Side-chain swaps in a minibinder against a GrxA-family glutaredoxin

The target is a glutaredoxin of the GrxA family: MYAVIFGRPGCPYCVRAKELAEKLTEERDDFNYRYVDIHAEGISKDDLSKTVGKPVETVPQIFLDEKHIGGCTDFEAYAREHLFQ

The starting binder is: SNLIINKVKEKVEERAKNVTPDEQKFLDDFILIVKDEDKEGKDFLLNFTDQDFFDGLLDHGGFSEKELKEMFKKFDMKDLMNEVKEILNQ

Modelled complex:
Amino acid sequence: MYAVIFGRPGCPYCVRAKELAEKLTEERDDFNYRYVDIHAEGISKDDLSKTVGKPVETVPQIFLDEKHIGGCTDFEAYAREHLFQ
Amino acid sequence: SNLIINKVKEKVEERAKNVTPDEQKFLDDFILIVKDEDKEGKDFLLNFTDQDFFDGLLDHGGFSEKELKEMFKKFDMKDLMNEVKEILNQ
Repeated sequence: MYAVIFGRPGCPYCVRAKELAEKLTEERDDFNYRYVDIHAEGISKDDLSKTVGKPVETVPQIFLDEKHIGGCTDFEAYAREHLFQ
Repeated sequence: SNLIINKVKEKVEERAKNVTPDEQKFLDDFILIVKDEDKEGKDFLLNFTDQDFFDGLLDHGGFSEKELKEMFKKFDMKDLMNEVKEILNQ
């Protein structure tokens, strides 16, 4: 399973999502992730909305195996239900 | 970097008197962000500004712009960020 987290500096939920992904990588041999800093990459909210396929106003935005799952709370809920023992 | 983060926590604690739960969350978020930037290296944290923190919290959507302006004023976040940078230059 491969996660992509779109985030930016100064975003606490982006940090929480990244920390959750790090924990999953430590506990699962089949989990890896990439963090995309939209500020550093020059990615606008409009660009992010195109990537997501719908309007989004906030970061983080998380994809699992190329499927958009939502923000930090959505990622936490998904991990709790499907990715932890 | 644990020494740096502990000194930052002390500066935050000096400001955390008579705070609401939301204000405490704001200060905890500041510490979380400083820890994350410090993991990227000293140069990343030296380049991180109070405006970067403001913009990141606003983009996250957990606080309104009005709430952020009030908390940035109450806690003098520009001064706090300058103190963090002074700690890094020791």

All structures and binding outcomes here are computed predictions, not measurements.

The first step is Asp59Glu, in binder helix 4, where the aspartate lies against target Arg8 and forms salt bridges with Arg8 and Lys45. The modelled interaction gets weaker. Glutamate keeps the charge, but the variant has no reliable placement on the target, which suggests that charge alone is not enough here.

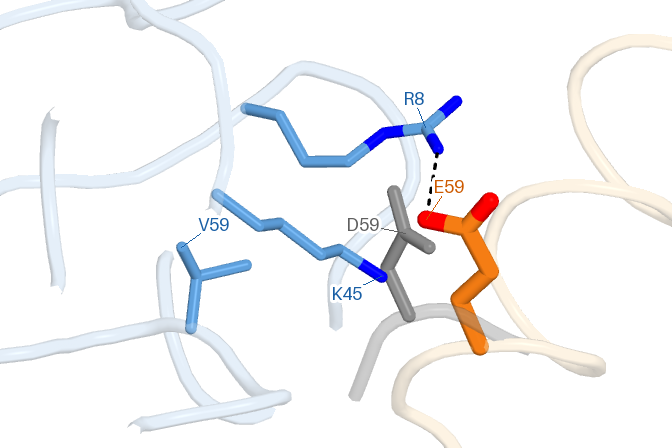
Asp59Glu, with the old side chain in gray, the new one in orange and target Arg8, Lys45 and Val59 in blue. In every panel, a dashed line is a polar contact in that particular model; the text follows the consensus of the predictions, so the two can differ.

Gly56Asn adds a side chain to a helix 4 position that only grazes the target loop from Arg8 to Cys11. The variant is predicted to bind more weakly than the parent, the best design so far. Its pose is uncertain; glycine may be what lets the helix approach this loop closely.

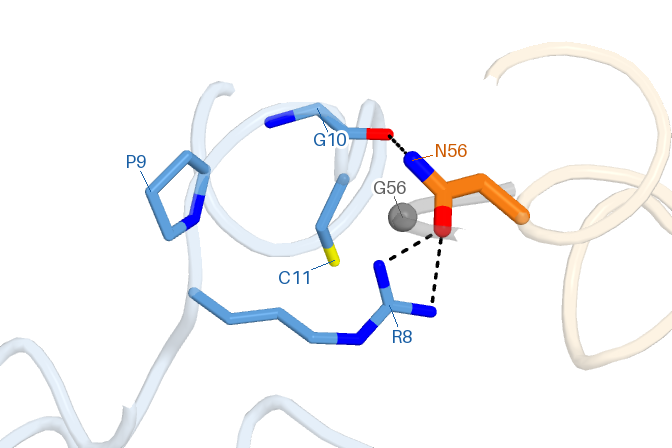
Gly56Asn beside target Arg8, Pro9, Gly10 and Cys11.

Leu57Pro replaces a helix 4 residue that rests on target Pro12 and makes a backbone hydrogen bond to Gly10. Predicted binding is about the same, and the parent stays. The binder shifts, with proline, which has no amide hydrogen to donate, now meeting target Lys45. Binder Phe44 takes over from Phe48 on target Pro9 and Gly10, while binder Ile33 leaves target Cys11. The new contacts may offset the lost ones.

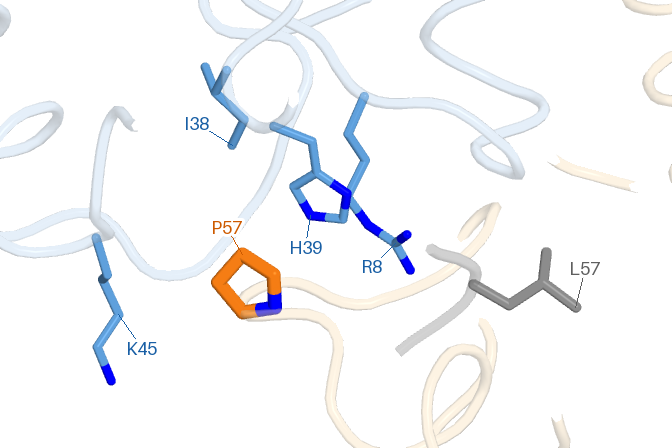
Leu57Pro, with the old binder laid onto the new pose, near target Arg8, Ile38, His39 and Lys45.

In binder helix 2, Ile33Met alters a side chain that sits against target Gly10, Cys11 and Pro12. The result is a predicted loss. No dependable pose emerges, perhaps because the longer methionine fits poorly against this turn of the target.

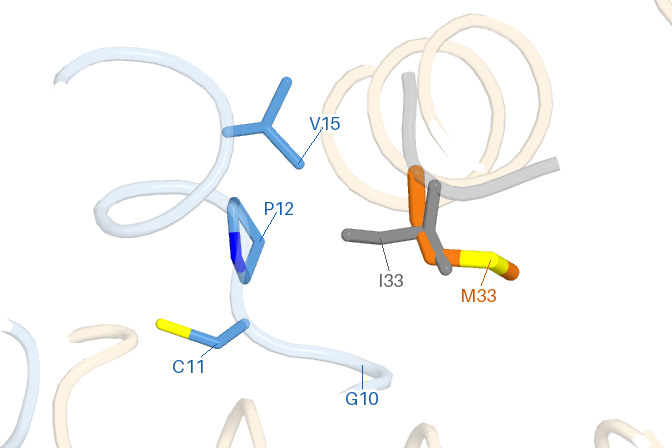
Ile33Met with target Gly10, Cys11, Pro12 and Val15.

Next door, Leu32Phe puts an aromatic ring where leucine touches target Pro12 and Val15. Modelled binding weakens. The binder cannot be placed with confidence, and the rigid ring may be too bulky for the site.

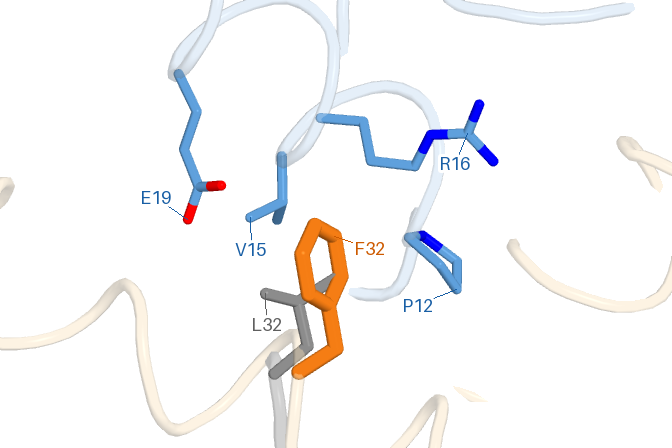
Leu32Phe with target Pro12, Val15, Arg16 and Glu19.

Leu32Trp exchanges the same leucine, on target Pro12 and Val15, for a larger ring system. This too is predicted to bind more weakly. The pose is again unresolved, consistent with limited room against the target helix.

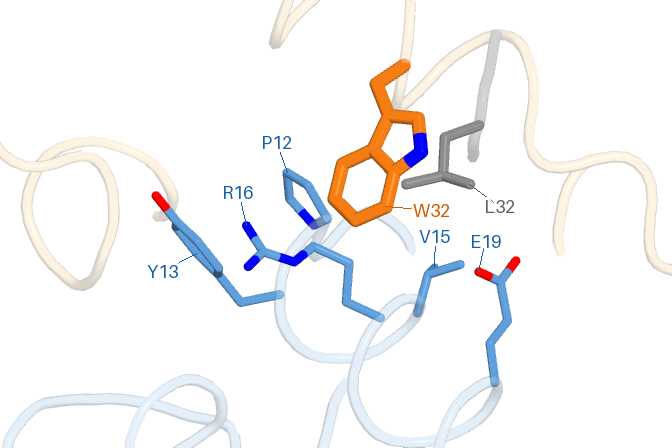
Leu32Trp with target Pro12, Tyr13, Val15, Arg16 and Glu19.

Leu32Val instead shortens the side chain that spans target Pro12 and Val15. The prediction hardly moves, so leucine is retained. Valine reaches only Val15. Taken together, these swaps suggest that position 32 tolerates a lost contact better than added bulk.

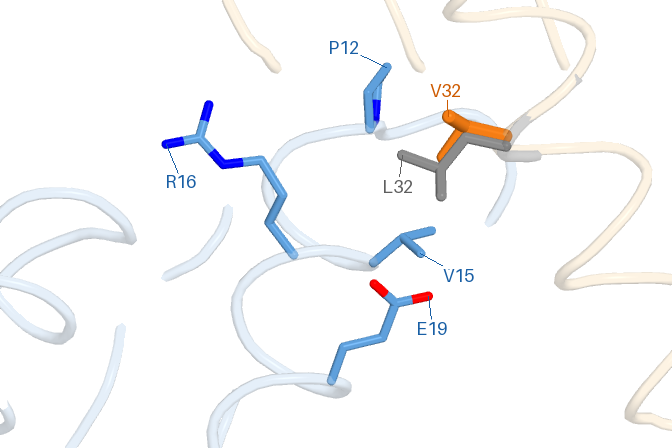
Leu32Val with target Pro12, Val15, Arg16 and Glu19.

His60Ser, in binder helix 4, removes a ring that leans on target Tyr13. The modelled interaction gets much stronger, and this variant becomes the parent. Serine contacts target Cys11, and binder Asp59 now lies against target Lys45 as well as pairing with its charge. A small side chain probably lets this part of the helix settle closer to the target.

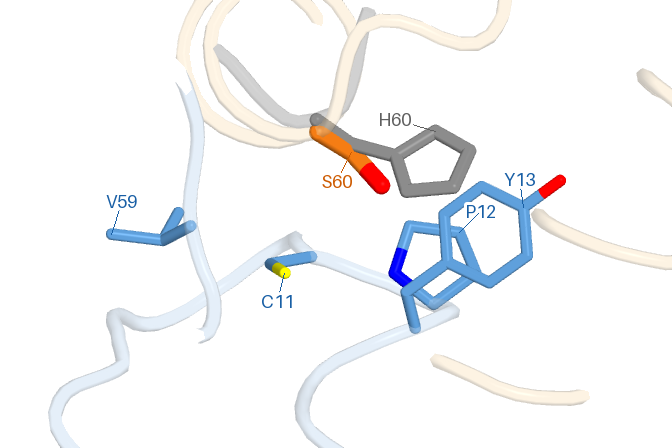
His60Ser among target Cys11, Pro12, Tyr13 and Val59.

Asp29Lys reverses the charge of a helix 2 residue that touches target Pro12. A large predicted loss follows. The variant has no trustworthy pose, so the cause is unclear, though lysine may be repelled by basic residues on this target face, such as Arg16.

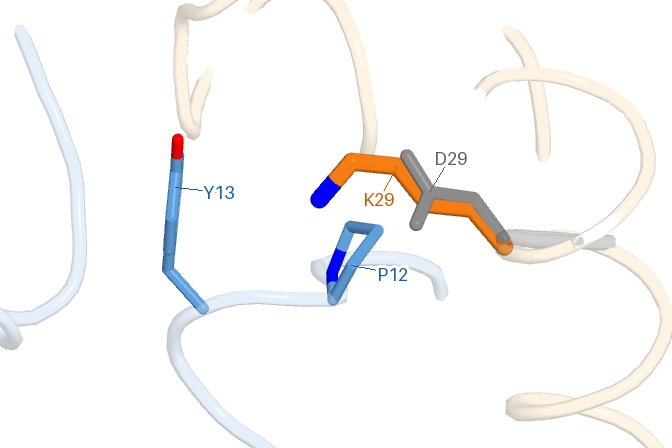
Asp29Lys, laid onto the parent's pose, near target Pro12 and Tyr13.

Asp59Thr changes the binder aspartate that, in the present parent, contacts target Arg8 and Lys45, forms salt bridges with both and shares a backbone hydrogen bond with target Val59. The variant is predicted to bind far more weakly. Threonine keeps the backbone bond and touches Arg8 and Val59, but both salt bridges disappear. Short and neutral, it seems unable to supply a polar partner for either basic side chain.

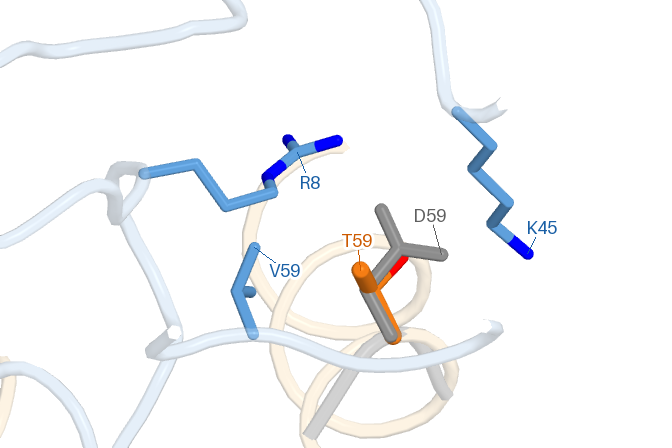
Asp59Thr with target Arg8, Lys45 and Val59.

Ile33Val trims one carbon from the binder residue lying on target Gly10, Cys11 and Pro12. This step brings a predicted gain and is carried forward alongside Ser60. Valine holds on to Gly10 and Pro12, while neither it nor binder Ser60 now touches target Cys11. Given the methionine result, a compact side chain may simply fit better, though the contacts alone do not explain the gain.

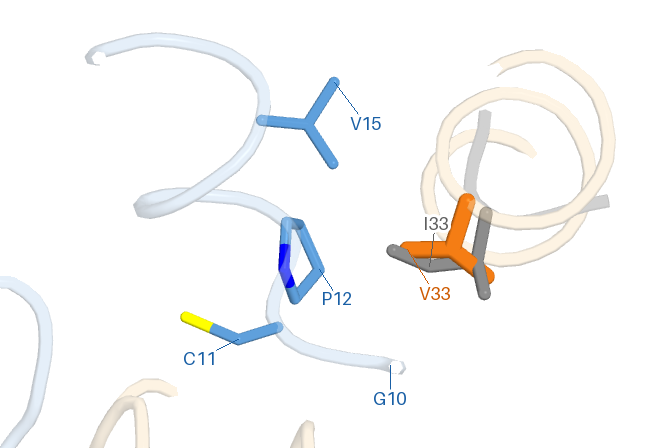
Ile33Val with target Gly10, Cys11, Pro12 and Val15.

Asp52Trp places a large ring in binder helix 4, where aspartate just brushes target Arg8, Pro9 and Gly10. The modelled interaction gets weaker. Tryptophan does lie on Pro9 and Gly10, but target Gly10 loses its contact with binder Phe48 and its hydrogen bond to binder Leu57. Binder Asp59 also stops packing against target Lys45. The ring appears to make its own contacts at the expense of existing ones.

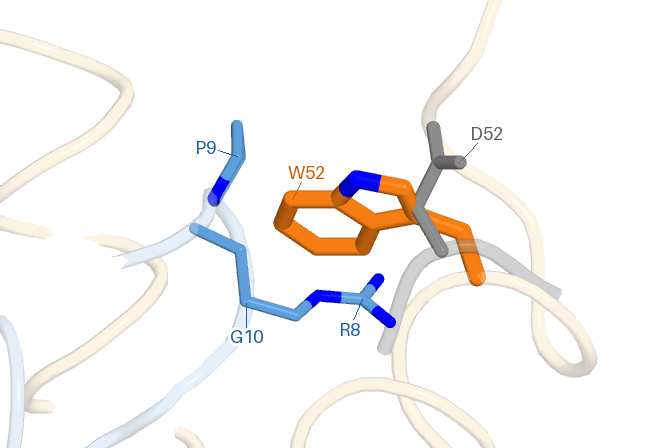
Asp52Trp beside target Arg8, Pro9 and Gly10.

Glu40Lys reverses a charge in binder helix 2 that forms a salt bridge with target Lys18. The variant is predicted to bind more tightly and becomes the parent. The new lysine sits near Lys18, trading an attractive pair for like charges, so the contacts do not account for the improvement.

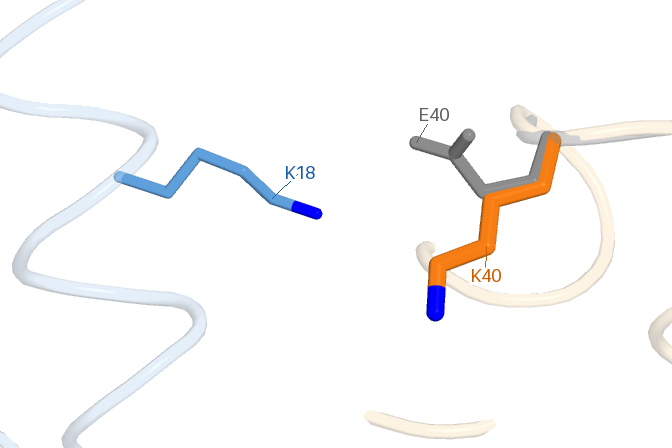
Glu40Lys next to target Lys18.

Asp59Gln puts a neutral amide in place of the binder's salt-bridge partner for target Arg8 and Lys45. Predicted binding holds level, and aspartate stays. Glutamine hydrogen-bonds to Arg8, lies against it and target Val59, and preserves the backbone bond to Val59. A polar link to Arg8, which threonine lacks, may stand in for the salt bridges. Glutamine is about as long as glutamate, so length alone cannot explain the Asp59Glu loss, which arises in a different parent.

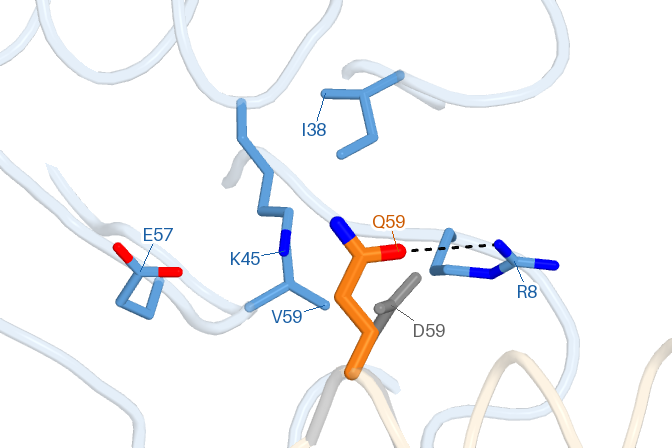
Asp59Gln with target Arg8, Ile38, Lys45, Glu57 and Val59.

Asp29Arg brings a guanidinium group to the binder position resting on target Pro12. The outcome is a predicted loss. Arginine still touches Pro12, so that contact is not the explanation. Since lysine also fares poorly, this position seems to disfavor long, positive side chains.

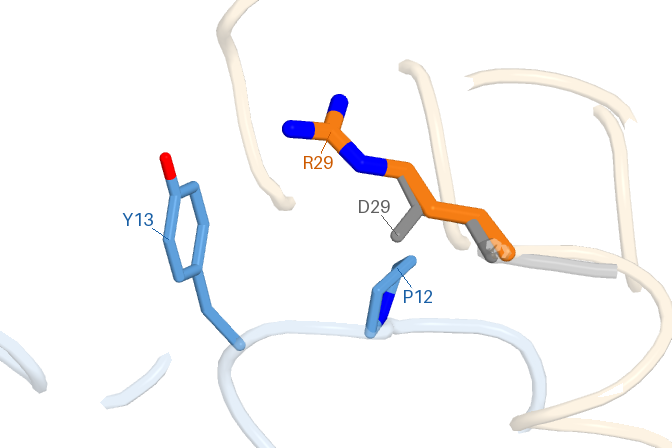
Asp29Arg near target Pro12 and Tyr13.

Leu57Tyr enlarges the binder residue that covers target Pro12 and bonds to the Gly10 backbone. Modelled binding is essentially unchanged, and the parent keeps leucine. Tyrosine preserves both interactions. Elsewhere, binder Ser60 meets target Tyr13, and binder Lys25 hydrogen-bonds to Tyr13 while nearing the like charge of target Arg16. These effects may cancel or simply matter little.

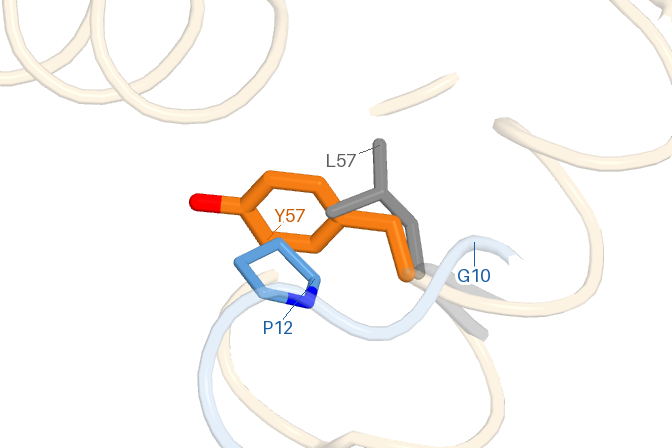
Leu57Tyr with target Gly10 and Pro12.

Lys25Trp, in binder helix 2, replaces a residue with only a glancing contact to target Tyr13. The modelled interaction gets much weaker. No convincing pose is found; a bulky ring at this edge may interfere with how the helix sits.

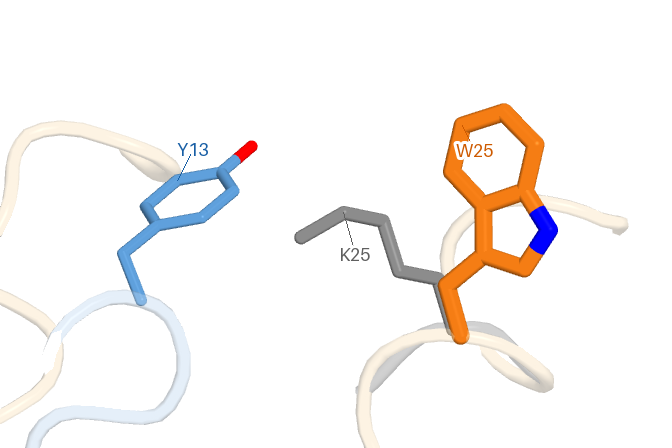
Lys25Trp, laid onto the parent's pose, near target Tyr13.

Asp55Leu removes a helix 4 charge that scarcely reaches target Arg8. There is no appreciable change in predicted binding, and the swap is not kept. Leucine is just as marginal against Arg8, suggesting that this position contributes little.

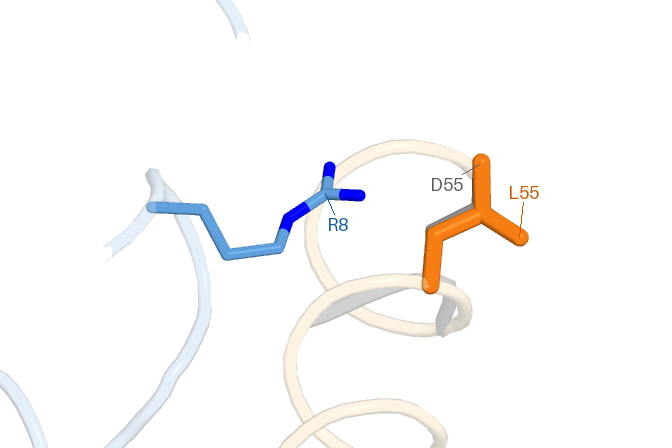
Asp55Leu near target Arg8.

Lys25Val puts a short, branched side chain where the binder's lysine skims target Tyr13. The variant is predicted to bind about as well as the parent, which stands. Valine makes no lasting contact with the target, so the tryptophan loss more likely reflects bulk than removal of the lysine.

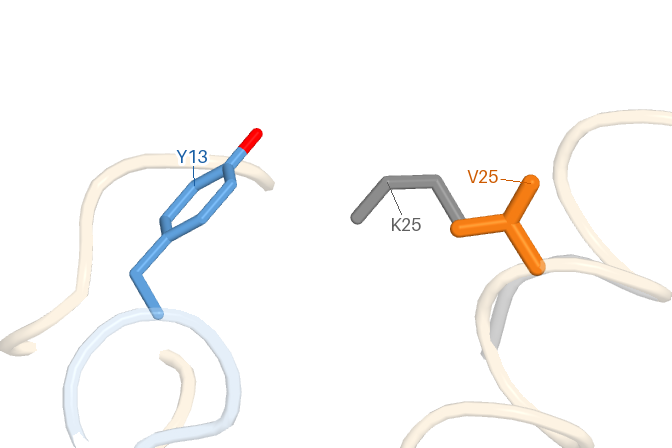
Lys25Val near target Tyr13.

The best design carries His60Ser, Ile33Val and Glu40Lys, has a confidently modelled interface and is predicted to bind far more tightly than the start: SNLIINKVKEKVEERAKNVTPDEQKFLDDFILVVKDEDKKGKDFLLNFTDQDFFDGLLDSGGFSEKELKEMFKKFDMKDLMNEVKEILNQ

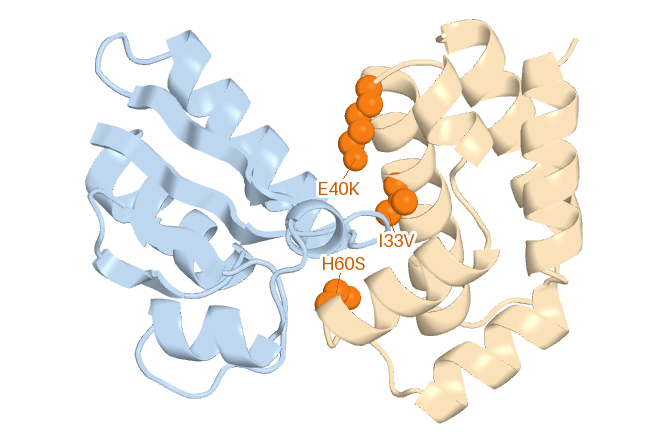
The final complex, with the target pale blue, the binder pale orange and binder Val33, Lys40 and Ser60 as orange spheres.

The predictions favor a binder that fits closely around target Pro9, Gly10, Pro12 and Val15. Binder Asp29, Leu32, Val33, Phe48 and Leu57 cover this patch, and Leu57 adds a backbone hydrogen bond to target Gly10. On the flanks, binder Asp36 touches target Val15 and pairs with Lys18, while binder Asp59 engages target Arg8, Lys45 and the Val59 backbone. Binder Asp36 and Phe48 are never varied, so their roles rest on modelled contacts alone.

On the binder, the favored choices are serine at 60, which gives the largest predicted gain, valine at 33, leucine or valine at 32, aspartate at 29, glycine at 56, and aspartate or glutamine at 59. Lysine is preferred to glutamate at 40 for no evident structural reason, and positions 55 and 57 tolerate the swaps tried. The predictions argue against large rings at 25, 32 and 52, methionine at 33, asparagine at 56, lysine or arginine at 29, and threonine or glutamate at 59.